The target is a methylated-DNA--[protein]-cysteine S-methyltransferase from Thermovirga, possibly just one domain of it.

Target sequence: MVKLKVIPENTQLAKCCLSSSLGTWWVVWSDEGIVRTTTTNDERFRSIQESNPPDWLKCAWRDFWNGHKVDVVFCAYKKPQPFTMKVYETVYSIPFGSTLTYKEVAYLAGNVRASRAVGTIMRSNPWALFVPCHRVVGSDGSMRGYGGPEGIELKKALLAFERTLRLDN

Starting nanobody, numbered sequentially rather than by an antibody scheme: QVQLQESGGGLVQPGGSLRLSCAASGSTISNNNVGWYRQVPGKERELVATISSDGTTNFADSARGRFTISRGNAKNTVYLQMNNLKPEDTAVYYCWSFSTRPGGPRTWGQGTQVTVSS

Modelled complex:
């Protein structure tokens, strides 16, 4: 279940840079939870002070890269539309090493005709990795948008990593 | 290792009803997302119905109003009730789900044949 909290614009934030086998990630967080996960030091958060990650974030990071379910709170400045929340819930439910198609996500989220909208929602996902939009693929296994051309290669790498770790278990 | 087995298919006249079962063994599907596909030989499979972990159900336009999907209490089973069957519903019906155990692709059943003909 996605635990989401709406936070005020003036909420105190921190950020940190975390390493993985697939590169470096920026995480922005508040006392309430994760605000943003990106591969870039997003300009919108440039003035945020870097801080050591709290223990819960260190644990979440370790759990994700070990293929475990990650239980964290996600922060947003606005409550997402009901369908958008259902999409996040559906995607969050995809196990490590598995995928769903955009159409399957649309069905499970409650709008059988909304595959394109699911794609748009995945491209705008603020909480990469923890809401695992990389696990949503085309019906033929094809890869679509994950932050542009470089994002497609990252998506391939993430899926290959998850597939390899799954097989070793 | 979840294994799924579909059952309940058969031959039925137009307007008839069938109830398909998707029974799991080896692990539970009780709070998992579950879906039903159908496939006519030589054609792409079609997503027909889903039941989400929160109980939300959805259906393809071709099935809406005629099909319902539900979970069996304590039986580790999902049912697809198909009413007012039409010849175009003739297909092999497959269910799928995720394992509740870590890692692994989703699990598919072997399928059950539904034939609607006079």
């Amino acid at each position: 279940m996605v635990k989401l909290k709406v936070i005020p614009e003036n909420t105190q934030l921190a950020k940190c840079c975390l390493s993985s086998s697939l590169g470096t990630w920026w995480v922005v967080w508040s006392d309430e939870g994760i605000v943003r996960t990106t591969t870039t030091n997003d300009e919108r958060f440039r003035s945020i002070q870097e801080s050591n990650p709290p223990d819960w974030l260190k644990c979440a990071w370790r759990d994700f890269w070990n293929g475990h379910k990650v239980d964290v709170v996600f922060c947003a400045y606005k409550k997402p539309q009901p369908f958008t929340m259902k999409v996040y819930e559906t995607v969050y439910s995809i196990p490590f090493g598995s995928t769903l198609t955009y159409k399957e996500v649309a069905y499970l989220a409650g709008n059988v005709r909304a595959s394109r909208a699911v794609g748009t929602i995945m491209r705008s996902n603020p909480w990469a990795l923890f809401v695992p939009c990389h696990r949503v693929v085309g019906s033929d296994g094809s890869m679509r948008g994950y932050g542009g051309p470089e994002g497609i290669e990252l998506k391939k790498a993430l899926l290959a990593f998850e597939r390899t770790l799954r097989l070793d278990n | 290792q979840v294994q799924l087995q579909e059952s309940g298919g058969g031959l039925v006249q137009p307007g008839g009803s069938l109830r398909l079962s998707c029974a799991a063994s080896g692990s539970t599907i009780s709070n998992n997302n579950v879906g039903w596909y159908r496939q006519v030989p030589g054609k792409e499979r079609e997503l027909v119905a889903t039941i989400s972990s929160d109980g939300t159900t959805n259906f393809a336009d071709s099935a809406r109003g005629r099909f319902t999907i539900s979970r069996g209490n304590a039986k580790n089973t999902v049912y697809l009730q198909m009413n007012n069957l039409k010849p175009e519903d003739t297909a092999v019906y497959y269910c799928w789900s995720f394992s509740t155990r870590p890692g692994g692709p989703r699990t598919w059943g072997q399928g059950t044949q539904v034939t609607v003909s006079s």

Every structure and every effect on binding described here is predicted by computation, not measured.

What happens when the binder takes G104L and R106A, both in CDR3? The candidate is predicted to bind far worse than the starting design, with no reliable pose. Originally, the backbone of G104 hydrogen-bonds to the target's S98, and R106 forms a salt bridge with the target's E104. Alanine cannot pair with that acid, and leucine may restrict a bend that glycine allows. Either could be responsible.

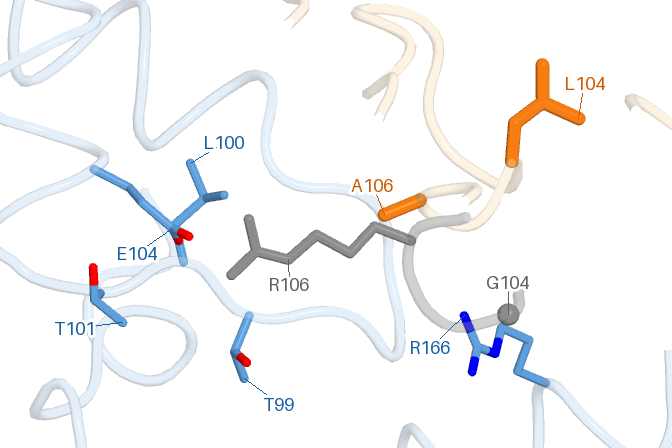
R106A and G104L near the target's L100 and E104, with old side chains in gray, new ones in orange and target residues in blue. Only one of the repeated predictions is pictured each time, with dashes for its possible hydrogen bonds; the description keeps to bonds found in a majority of the models.

How does the starting design respond to N58Y in CDR2 with R106S in CDR3? Predicted binding is sharply reduced, and the binder cannot be placed with confidence. N58 normally hydrogen-bonds to the backbone of the target's Y107 and rests against Y107, G110 and V112. Tyrosine may be too bulky there, while serine at 106 gives up the charge facing E104.

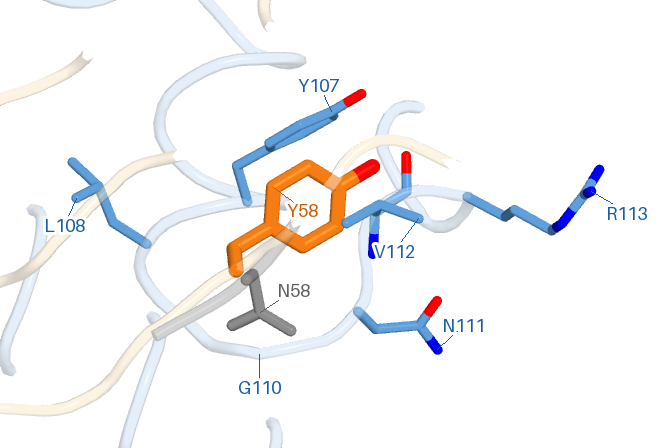
N58Y, overlaid on the earlier pose, near the target's Y107, G110 and V112.

What about N58D alone? It is predicted to be strongly deleterious, leaving no dependable pose. Aspartate is nearly the shape of asparagine, but carries a negative charge and lacks the side-chain hydrogen-bond donor. A plausible inference is that it cannot satisfy a backbone carbonyl on the target's Y107.

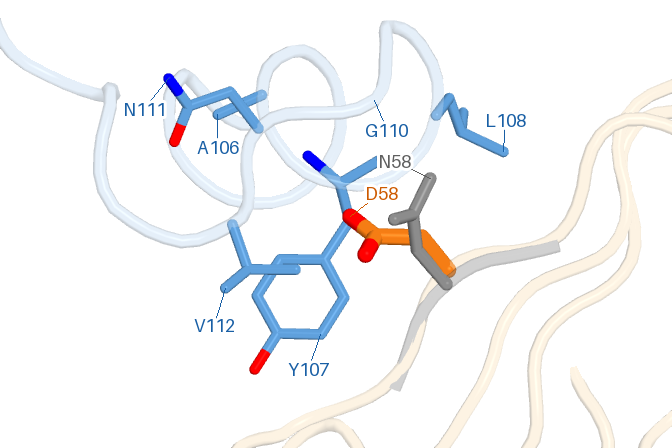
N58D, overlaid on the earlier pose, beside the target's Y107 and V112.

How do two leucines, N58L and R106L, fare? The pair is heavily disfavored by the calculation, which finds no convincing complex. These nonpolar side chains can supply neither the hydrogen bond to the target's Y107 nor the salt bridge to E104. The two losses cannot be weighed separately.

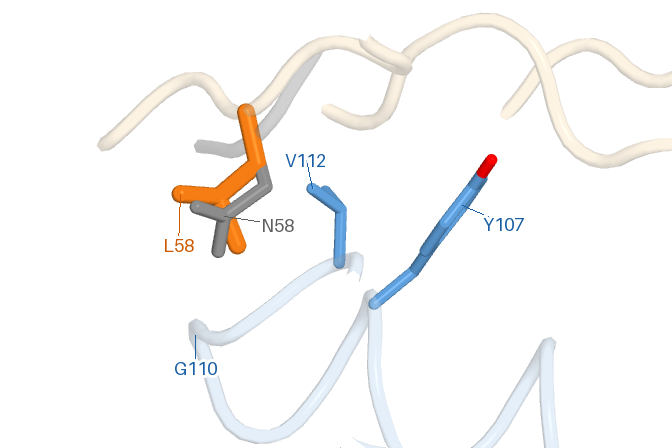
N58L with the target's Y107, G110 and V112.

What follows from N33K in CDR1 with D54L in CDR2? The candidate is predicted to bind much worse, its pose is uncertain, and the starting design remains the best design so far. N33 hydrogen-bonds to the target's S93 and touches L108, while D54 pairs with the target's K86. Adding a lysine and removing an acid makes the binder more positive, which may be unwelcome near K86.

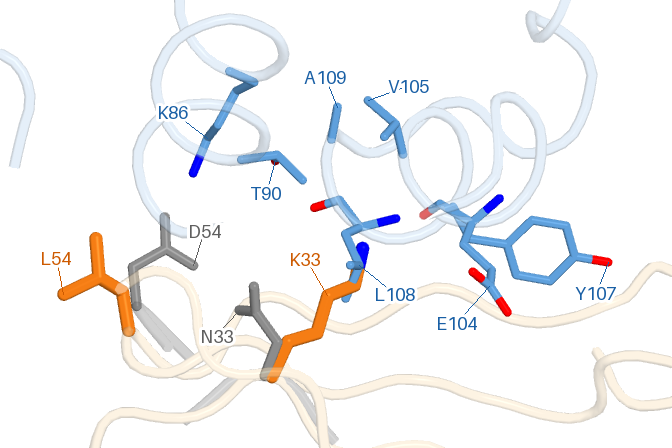
N33K and D54L, overlaid on the earlier pose, near the target's K86 and L108.

What is the effect of S52T in CDR2 with G103A in CDR3? Predicted binding is improved, making this the best design so far. S52 only grazes the target's L108, whereas threonine packs against it. G103 brushes the target's F96 and R166, whereas alanine settles on P95. Each substitution adds a methyl group near a nonpolar surface, so either or both may help.

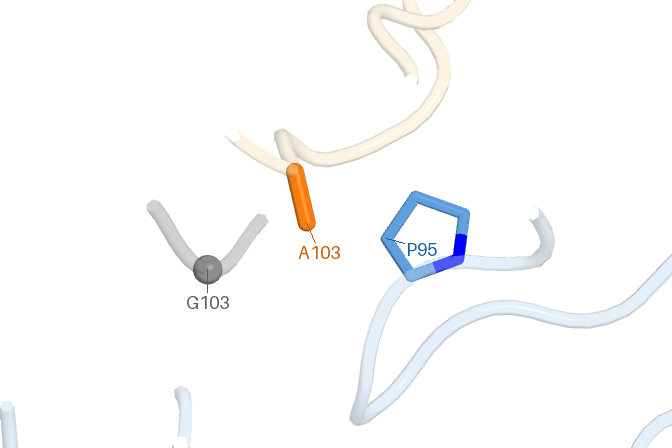
G103A beside the target's P95, with the old binder overlaid on the new pose.

Starting from that design, what do T52S and N58E do in CDR2? Together they are predicted to be very harmful, and no trustworthy pose emerges. Serine removes the methyl group from a residue lying against the target's L108. Glutamate, like aspartate earlier, offers an acid in place of the amide bonded to Y107's backbone, and may fail for the same reason.

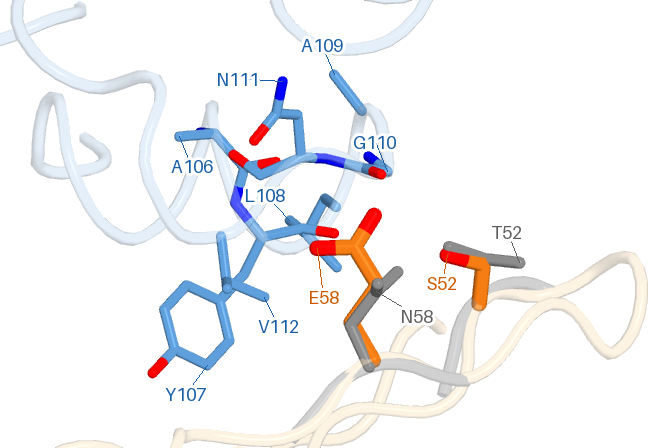
N58E and T52S, overlaid on the earlier pose, near the target's Y107, L108 and V112.

How does A103Y in CDR3 compare? It is predicted to be neutral and is not kept. Alanine touches only the target's P95. Tyrosine reaches K69, I94, P95 and F96, and hydrogen-bonds to R135 and the backbone of I94. The binder's R106 also gains a backbone hydrogen bond to the target's S98. These additions do not explain the flat result, but they show that more contacts need not mean better predicted binding.

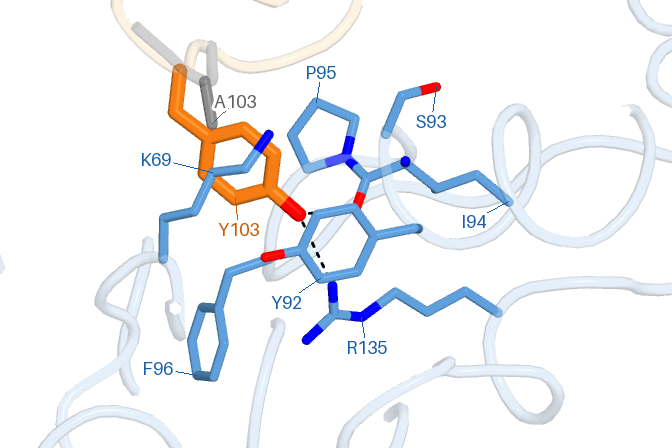
A103Y among the target's K69, I94, P95, F96 and R135.

What does R106K do in CDR3? It is predicted to be beneficial and joins the best design so far. Lysine keeps the salt bridge to the target's E104, packs against L100 and makes a backbone hydrogen bond to S98. The binder's W96 now touches E104 too. In this setting, the slimmer side chain seems to fit more closely while preserving the charge.

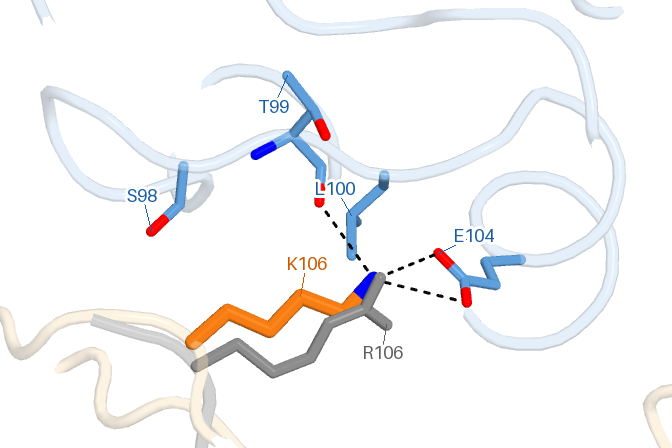
R106K with the target's S98, L100 and E104.

With K106 in place, what does T52S do by itself? The candidate is predicted to bind worse, so threonine stays. Serine trades packing on the target's L108 for a hydrogen bond to that residue's backbone, and the binder's L47 loses a backbone hydrogen bond to Y107. Threonine's methyl group appears to be worth more than the new polar contact.

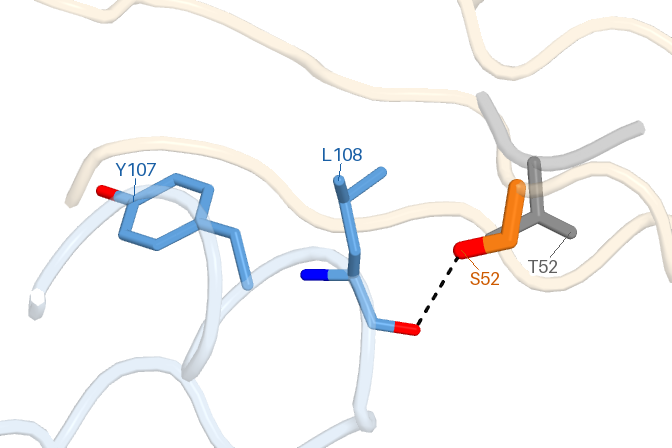
T52S beside the target's Y107 and L108.

How do N33F in CDR1 and K106R in CDR3 fare together? Predicted binding is greatly reduced. N33 here touches only the target's L108, and phenylalanine adds S93. Arginine keeps the E104 salt bridge and bonds to the backbone of T99, but loses lysine's contacts with S98 and L100. Among other shifts, the binder's F98 leaves L108 and its L47 leaves K103. This candidate alone cannot apportion the blame.

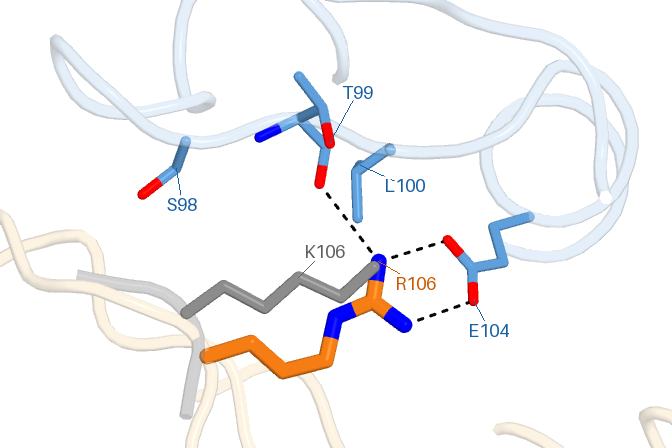
K106R near the target's S98, T99, L100 and E104.

And N33F on its own? It is strongly disfavored by the calculation, so it suffices for a large loss without K106R. The ring again lies against the target's S93 and L108, and the binder's F98 again loses L108. The added bulk probably crowds a neighboring aromatic residue out of place.

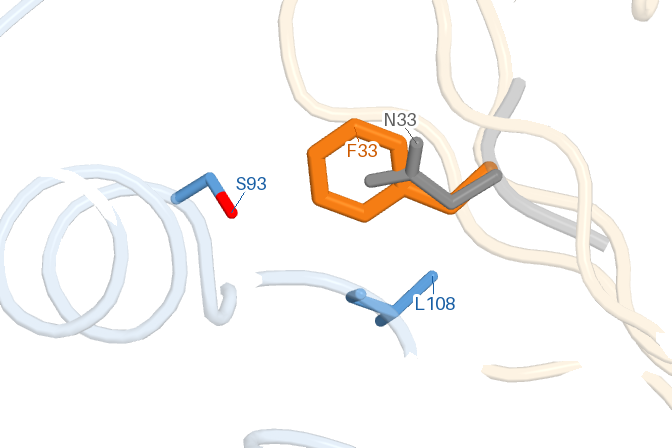
N33F with the target's S93 and L108.

What comes of P105L in CDR3? This substitution is predicted to be highly deleterious. Proline and leucine both contact the target's R166, so the direct contact explains little. However, the binder's F98 gains the target's I94 and loses L108. Proline's rigid ring may hold CDR3 in a shape that positions F98.

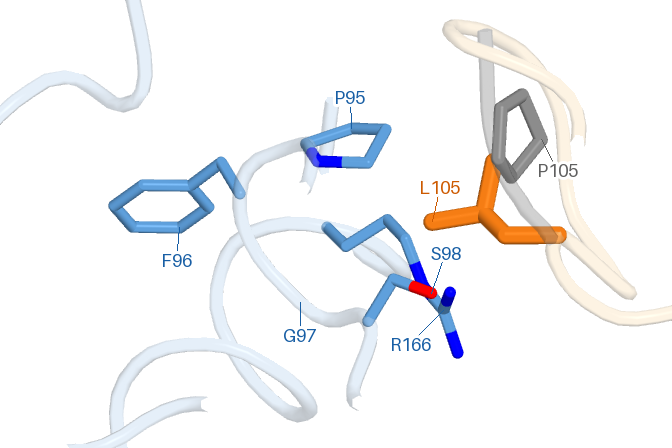
P105L near the target's P95, S98 and R166.

What about T52V in CDR2 with K106Y in CDR3? The candidate is predicted to bind far worse and has no credible pose. Valine resembles threonine in shape and could in principle still meet the target's L108. Tyrosine cannot replace lysine's salt bridge to E104, making it the likelier cause, though neither substitution is tested alone.

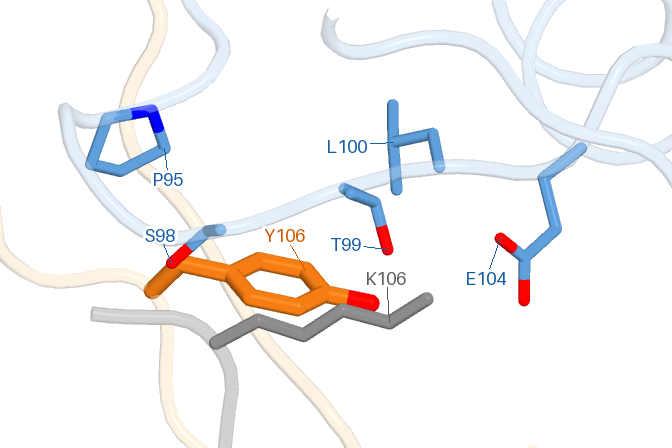
K106Y near the target's S98, L100 and E104.

How does P102G in CDR3 affect the design? It is predicted to be helpful and is carried into the best design so far. Neither residue makes a lasting contact with the target, so contacts do not explain the gain; glycine may let the loop relax. The binder's L47 even loses its backbone hydrogen bond to Y107, suggesting that this bond is dispensable.

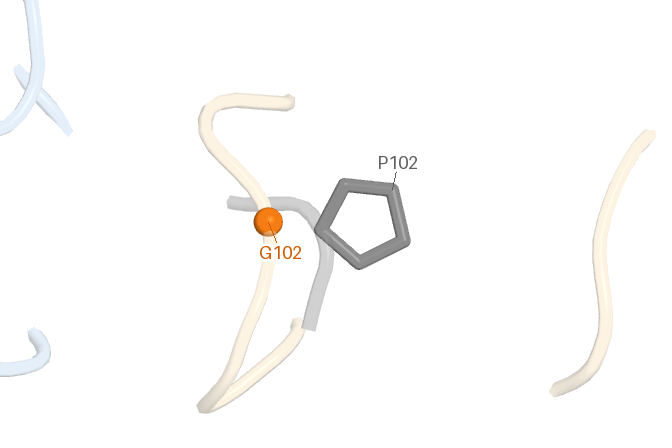
P102G, with no target residue near enough to be drawn.

What happens with N58S in CDR2 and K106R in CDR3? The pair is favored by the calculation, and both substitutions are kept. Serine preserves the hydrogen bond to the backbone of the target's Y107 and packs on Y107 in place of V112, consistent with a preference for a small hydrogen-bond donor. Arginine retains the E104 salt bridge but drops lysine's contacts with S98, T99 and L100, and the binder's W96 leaves E104. Since lysine was preferred earlier, serine may supply the gain, but it is never tested alone.

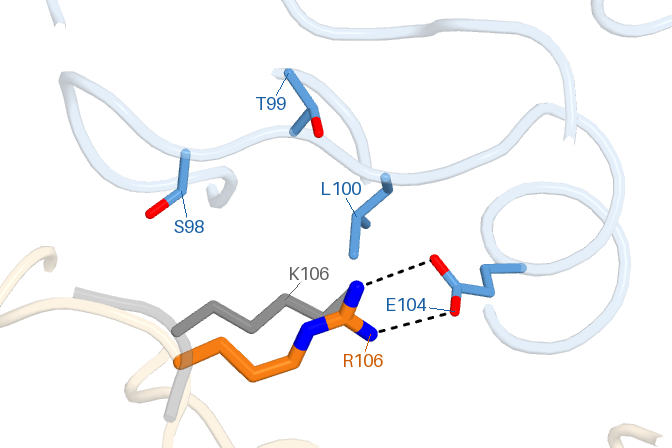
K106R with the target's S98, T99, L100 and E104.

This candidate is the best overall, with a confidently modelled interface, and is predicted to bind far better than the start. It carries S52T, N58S, P102G and G103A, with position 106 back to arginine.

Final sequence: QVQLQESGGGLVQPGGSLRLSCAASGSTISNNNVGWYRQVPGKERELVATITSDGTTSFADSARGRFTISRGNAKNTVYLQMNNLKPEDTAVYYCWSFSTRGAGPRTWGQGTQVTVSS

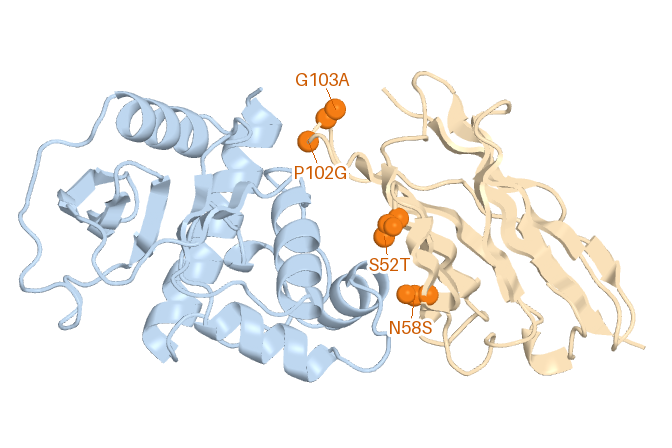
The final complex, with the target in pale blue, the binder in pale orange and side chains that differ from the start as orange spheres.

The predictions favor a binder that covers the target's helical E104, Y107 and L108 and the nearby loop residues P95 and L100. E104 is met by a positive side chain at binder position 106, lysine or arginine, and a hydrogen bond from framework Y37. Y107 suits a small, uncharged donor at 58, serine or asparagine, with L47 and T50 packing alongside. L108 is surrounded by the binder's N33, T50, T52, W96 and F98, with threonine preferred over serine at 52. F98 also covers P95 and L100, and framework D61 pairs with the target's R113. In CDR3, the calculation favors glycine at 102 and proline at 105, and accepts alanine or tyrosine at 103.

The substitutions to avoid on these predictions are aspartate at 58, phenylalanine at 33 and leucine at 105. Removing the charge at 106, or putting a larger residue at 58, also accompanies a large predicted loss every time, though always alongside another substitution.